Substitutions in a minibinder against Cas6

A helix-borne tyrosine, with a leucine beside it and a largely nonpolar stretch of sheet nearby, marked the site on the target, a bacterial CRISPR-associated Cas6 C-terminal domain-containing protein. Every structure and binding effect described here was predicted by computation, not measured.

Target sequence: MHRIRISLPKRQYARYRHLDLLHDALINAWTAAGADAAQVLGKNAAPWTFATLGGRRGNEGWVHTLVVSTSDSVLAGFLARFDPVDIRQARAVTAEMVDFSAAEIIPEPNPVPPLEGVMGVLLLSPLVISQRQGGQRVWYQQLGTFDLSAAVNARLSRIAGRRVGLHVEPDSLYLRANPKHSVLVSLKRMENGRHAFVIGMSAPLVLAGTEEDLQLAWYAGIGEKTRNGFGCLGLLERGVGR

Starting binder, 69 residues: MTFEELDKEAVELARKEKYDVFRFRVFLYGFLAYNGGDLFENGPYDLDDEDYEKILKRVRKVIKEYDEE

Predicted complex (target, then binder):
Amino acid sequence: MHRIRISLPKRQYARYRHLDLLHDALINAWTAAGADAAQVLGKNAAPWTFATLGGRRGNEGWVHTLVVSTSDSVLAGFLARFDPVDIRQARAVTAEMVDFSAAEIIPEPNPVPPLEGVMGVLLLSPLVISQRQGGQRVWYQQLGTFDLSAAVNARLSRIAGRRVGLHVEPDSLYLRANPKHSVLVSLKRMENGRHAFVIGMSAPLVLAGTEEDLQLAWYAGIGEKTRNGFGCLGLLERGVGR
Amino acid sequence: MTFEELDKEAVELARKEKYDVFRFRVFLYGFLAYNGGDLFENGPYDLDDEDYEKILKRVRKVIKEYDEE
Repeated sequence: MHRIRISLPKRQYARYRHLDLLHDALINAWTAAGADAAQVLGKNAAPWTFATLGGRRGNEGWVHTLVVSTSDSVLAGFLARFDPVDIRQARAVTAEMVDFSAAEIIPEPNPVPPLEGVMGVLLLSPLVISQRQGGQRVWYQQLGTFDLSAAVNARLSRIAGRRVGLHVEPDSLYLRANPKHSVLVSLKRMENGRHAFVIGMSAPLVLAGTEEDLQLAWYAGIGEKTRNGFGCLGLLERGVGR
Repeated sequence: MTFEELDKEAVELARKEKYDVFRFRVFLYGFLAYNGGDLFENGPYDLDDEDYEKILKRVRKVIKEYDEE
């Protein structure tokens, strides 16, 4: 298990329009650190997640810090060897470019309480959960309308090869203050000129369970599409420019 | 007002209103993280006193509405 922050110098940030630009910059870093593409891409890749700390206005985002996390021991070894000079990507078609060569990489300690515990957490990247309705895939858009614990535990149990039994609860006061908390994310630009989007949800959560289950959620991320930059958890932080 | 001062004041308000402080901090940090759009004018690292006052007014309003239920 390993987790890092990749932070640009103060008041500097990279601009992006589609999340896959940052994803591909991280894939470059993974492969430069020694990972095979099959270990980090595709349906059989090991579990990992990331988040972009910064902001978004319209169709343009900016990022000052990437958070990258994995529960897999092999990927953890590669993640510990990330070099800022390898965290870059350019797209000639869209004239987009990100370059984290000036960044500082700081490993994050394991914050999970021993034995059994309760954690208040942020979703640093949106939570994506889908279901089938009438044979069609539909993304959930509103917390409090479905069994969140069951949805989160289903993927984590598949990753672990065992039953995961977390309690996962969105903060009720937050949901009351923010009844609309779905987030539309521009993932990539399609070849036909259209945009691929993902719908996720953002809210503070309370997680409770065993140390092992909490560590899995923390390092693997929760929900679907974690390797595309979704479901990355964070600590409650003071004085944050997010 | 610093973010630490805002946090302390909000926690004290939770205690006065007999909210669980742990759960209220979860709310506060989530509210700031996802409703901090106005904060970007001052950059991702710093908030000015006006931004903090806007946030505190909204937090007090949310608490008041919650108590009315």

The binder's second helix lay across this site, with F27 and Y34 against that tyrosine, target Y174. Each candidate was made from the best design so far, called the reference, and compared with it. All substitutions were in the binder.

The first candidate combined F27W in helix 2 with P44Y in a loop. F27 had packed against target L173 and Y174, and P44 against target H64 and G241. Predicted binding was far weaker than that of the reference. W27 kept the same partners, while Y44 met target G239 instead. Either added bulk or the loss of a rigid proline could have been responsible.

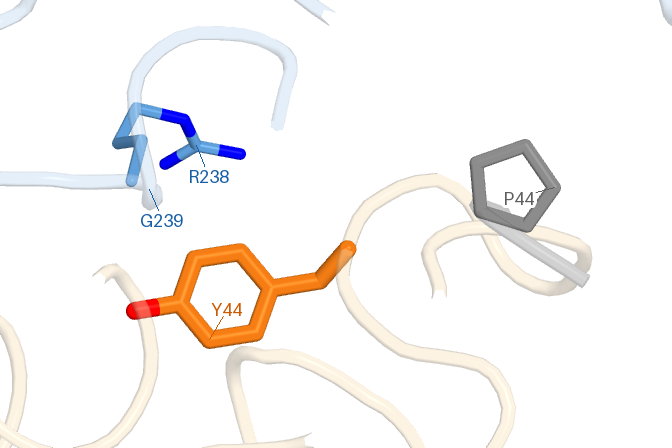
P44Y near target R238 and G239, with the old binder overlaid on the new pose, the old side chain gray, the new one orange and target residues blue. The close-ups each come from a single predicted structure, whose polar contacts are dashed; the text counts only contacts that most of the models share.

Y29R and G30K changed neighbors in helix 2, where Y29 had rested on target L236 and G30 had grazed target L122, Y174 and P204. The pair greatly weakened modelled binding. The binder could not be placed reliably. Two long, charged side chains probably suited this nonpolar surface poorly, though their effects were not separated.

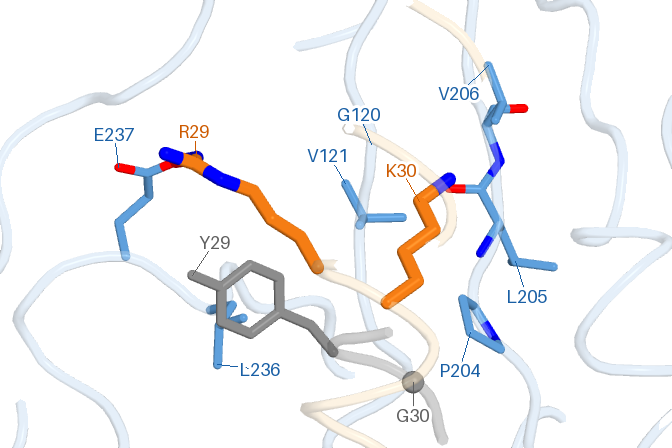
Y29R and G30K, with target residues including P204, V206, L236 and E237.

G30Y replaced only the glycine lying close to target L122, Y174 and P204. With it, predicted binding weakened sharply. Again no dependable pose emerged. That both lysine and tyrosine fared badly suggested there was little room for a side chain here.

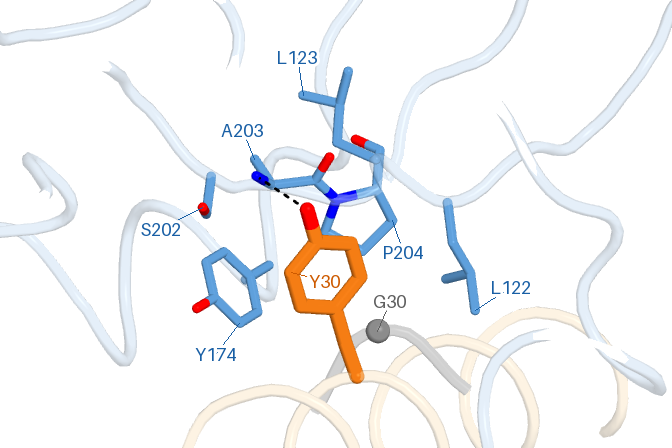
G30Y, with target residues including L122, Y174 and P204.

L56M altered a helix 3 leucine that had no consistent target contact. The computed outcome was a large gain, and this candidate became the reference. M56 only brushed target E237, but the pose shifted. Binder L13 and E17 reached target L173, and E17 formed a salt bridge with target R176, while helix 2 gave up some contacts with target G120, D171 and V206. The benefit probably came from this repositioning, since the methionine's own contact explained little.

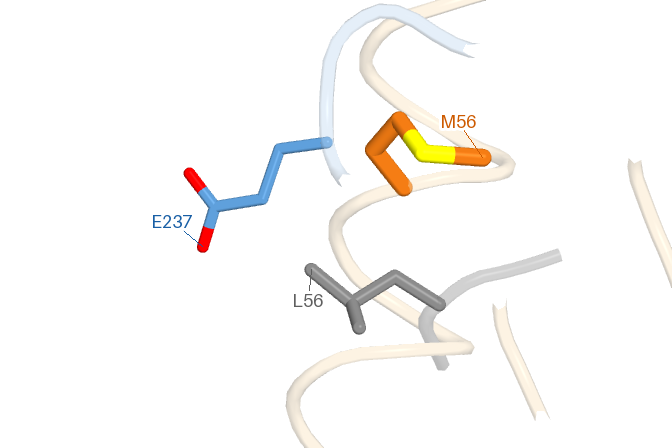
L56M near target E237, with the old binder overlaid on the new pose.

The next candidate paired D7Y in helix 1 with F31L in helix 2. D7 had no regular target partner, and F31 had leaned on target A177. Predicted binding was stronger than the reference's, and both substitutions were carried forward. Y7 found no partner either, whereas L31 settled against target Y174 and binder Y34 gained a hydrogen bond to the backbone of target A203. The smaller leucine may have fitted better, but neither substitution was tested alone.

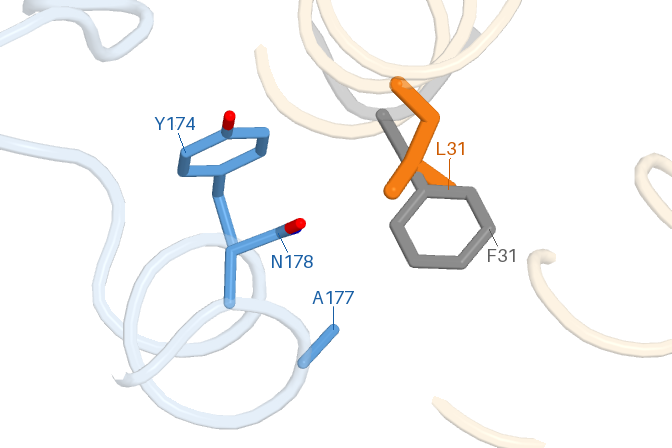
F31L among target Y174, A177 and N178.

R60K, in helix 3, replaced an arginine that had packed against target E237 and formed a salt bridge with it. The substitution had no clear effect on predicted binding and was not kept. K60 made no lasting contact, but binder R25 paired with target E237, perhaps compensating.

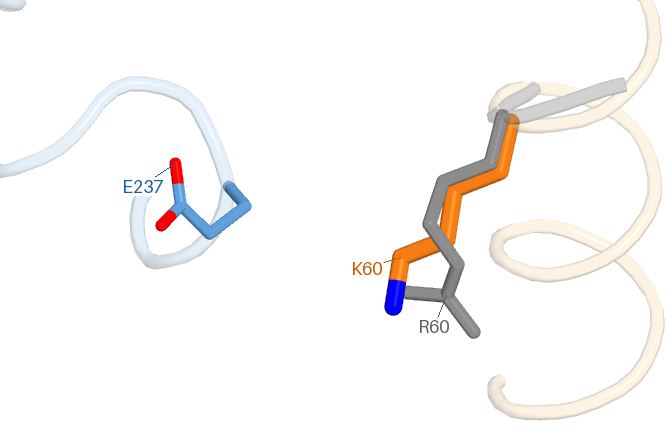
R60K beside target E237.

E17W in helix 1 came with R60N. E17 had touched target L173 and paired with target R176, while R60 had paired with target E237. With both substitutions, modelled binding held steady, and the reference stayed. W17 lay against target L173 and R176, N60 lost contact, and binder R25 again took up target E237. Neither original salt bridge seemed essential, although the new contacts may have offset their loss.

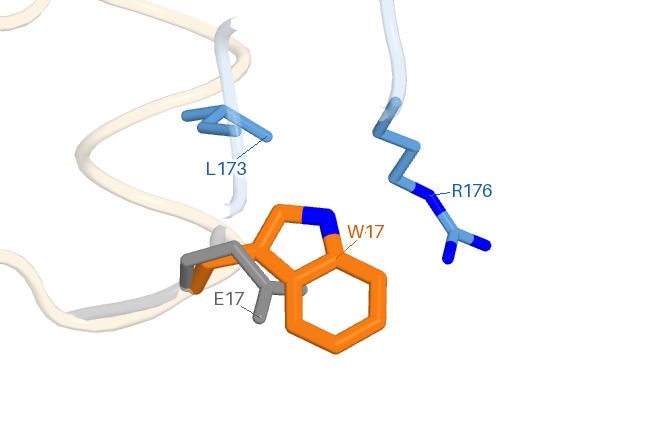
E17W beside target L173 and R176.

D46L changed a loop aspartate that had only skimmed target R11. Against the reference, the predicted outcome was a wash, and it was set aside. L46 skimmed the same arginine, a contact apparently too slight for charge to matter.

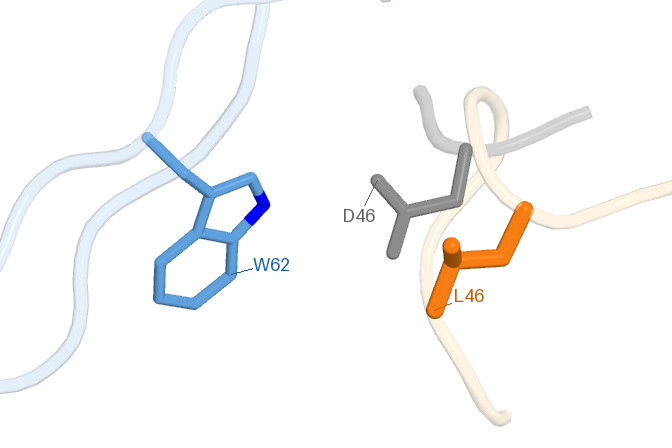
D46L, shown with target W62.

E41M and Y52I were tried together. Loop residue E41 had no steady partner, while Y52 in helix 3 had touched target G241 and hydrogen-bonded to the backbone of target E237 and R238. Computed binding was on par with that of the reference, which remained in place. M41 grazed target W62, and I52 kept only the G241 contact. New packing of binder F40 and M56 against target V240 may have balanced the missing hydrogen bonds.

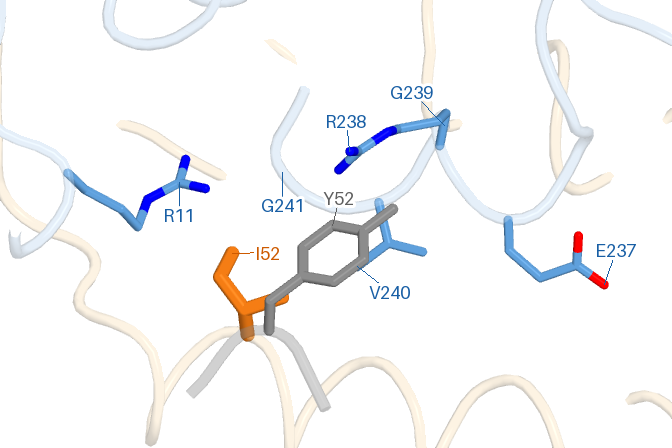
Y52I, with target R11 and the loop from E237 to G241.

R25I replaced a helix 2 arginine that had lain against target L236. It greatly weakened predicted binding. I25 scarcely reached that leucine, and the pose shifted, parting binder E17 from target R176 and binder Y19 from target D171. The helix 2 contacts shed with L56M returned, suggesting that the shorter, branched side chain let the binder slip toward its earlier placement.

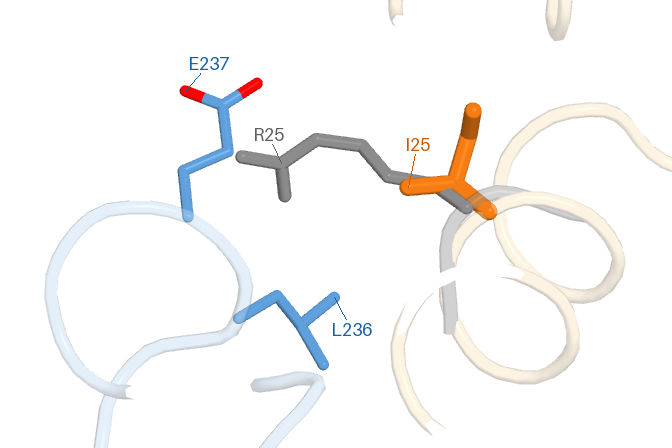
R25I beside target L236 and E237.

D46E was combined with Y52A. D46 had brushed target R11, and Y52 had engaged target E237, R238 and G241. With this pair, expected binding was about unchanged, so neither was adopted. E46 had no stable contact and A52 just reached target V240, against which binder Y29 now packed. The ring at position 52 again appeared dispensable.

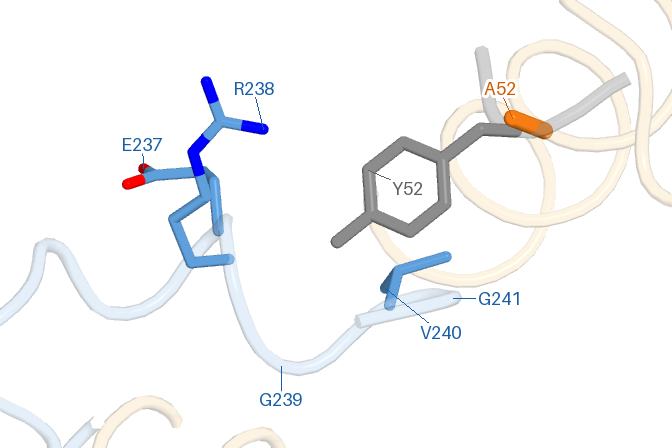
Y52A along the target loop from E237 to G241.

R23H changed the helix 2 arginine that had formed a salt bridge with target E169. The predicted result was neither gain nor loss, and the reference stood. H23 lightly touched target D171 and V206, while binder Y29 and L32 picked up target V240. The salt bridge was probably either worth little or compensated for.

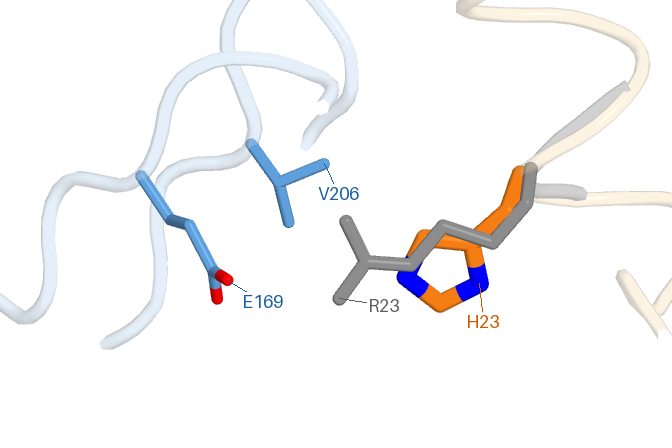
R23H near target E169 and V206.

Y29F and L31E both fell in helix 2, where Y29 had rested on target L236 and E237, and L31 on target Y174. This candidate's modelled binding was weaker than the reference's. Both new residues kept those partners, and E31 added a hydrogen bond to target N178. The pose shifted, however, and binder E17 and Y19 lost their links to target R176 and D171, respectively. One plausible cost was stripping water from a carboxylate beside an aromatic ring.

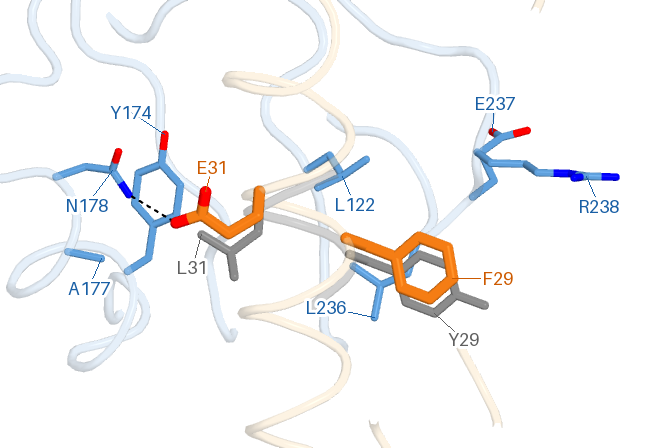
Y29F and L31E, with target residues including Y174, N178, L236 and E237.

L47Q replaced a loop leucine in glancing contact with target R242. It left predicted binding about the same and was not retained. Q47 hydrogen-bonded to the backbone of target L8 and packed against target H64, but binder D48 lost its salt bridge to target R11, possibly an even trade.

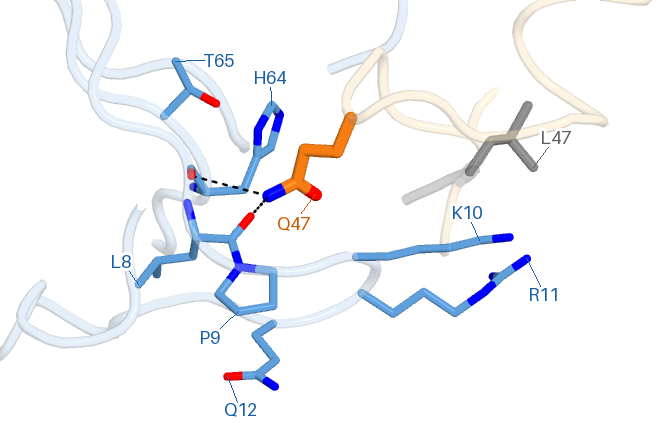
L47Q near target L8, R11 and H64, with the old binder overlaid on the new pose.

Y45F removed the hydroxyl from a loop tyrosine that had grazed target G54 and H64. With it, computed binding held steady, and the reference was kept. F45 sat more firmly on target H64, while contacts elsewhere came and went. The hydroxyl seemed to contribute little.

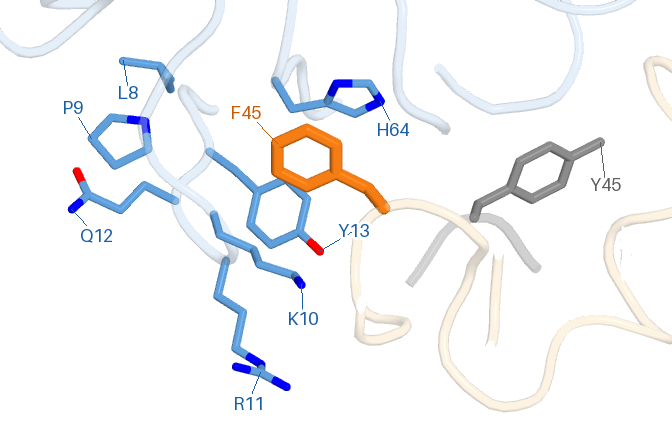
Y45F near target H64 and L8 through Y13, with the old binder overlaid on the new pose.

Y29F was also tried alone, at the tyrosine lying against target L236 and E237. Relative to the reference, the predicted outcome was a wash, and it was not carried forward. F29 kept both partners and added target V240, so the ring apparently sufficed. This pointed to L31E, alone or in combination, as the source of the earlier pair's loss.

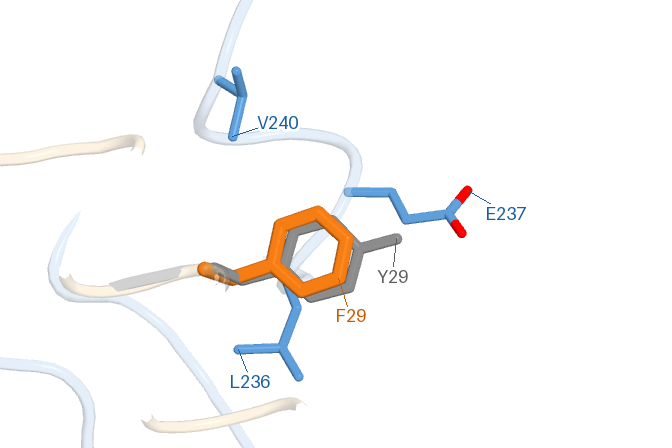
Y29F among target L236, E237 and V240.

The best design overall carried D7Y, F31L and L56M. It was predicted to bind far better than the start, and its interface was modelled with confidence.

Final sequence: MTFEELYKEAVELARKEKYDVFRFRVFLYGLLAYNGGDLFENGPYDLDDEDYEKIMKRVRKVIKEYDEE

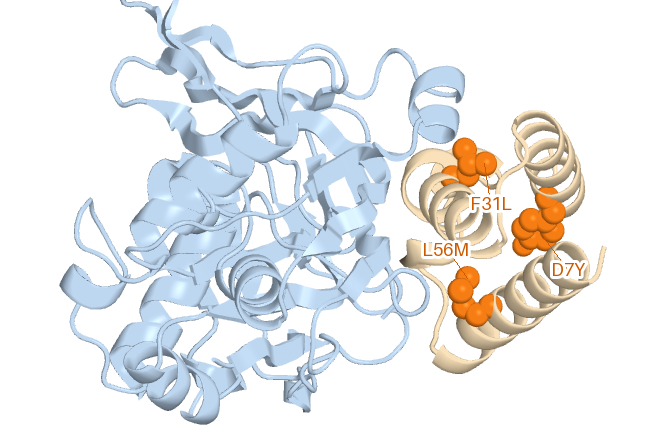
The whole final complex, with the target pale blue, the binder pale orange and the D7Y, F31L and L56M side chains as orange spheres.

The predictions favored a largely nonpolar face on binder helix 2. F22, V26 and A33 covered target V118, V206, P204 and L122, while F27, L31 and Y34 gathered around target Y174, with Y34 also hydrogen-bonding to the target backbone. Binder E17 and Y19 held the region around target L173. Several of these positions were never varied, so their roles rested on modelled contacts alone. Where substitutions were tried, the predictions favored arginine at 25, tyrosine or phenylalanine at 29, glycine at 30, methionine at 56 and probably leucine at 31.

Binder positions 17, 23, 41, 45 to 47, 52 and 60 tolerated the changes tried without predicted benefit, even when hydrogen bonds or salt bridges were made or broken. The predictions argued against a large side chain at 30, isoleucine at 25, the pairing of F27W with P44Y, and probably a negative charge at 31, next to the target's tyrosine.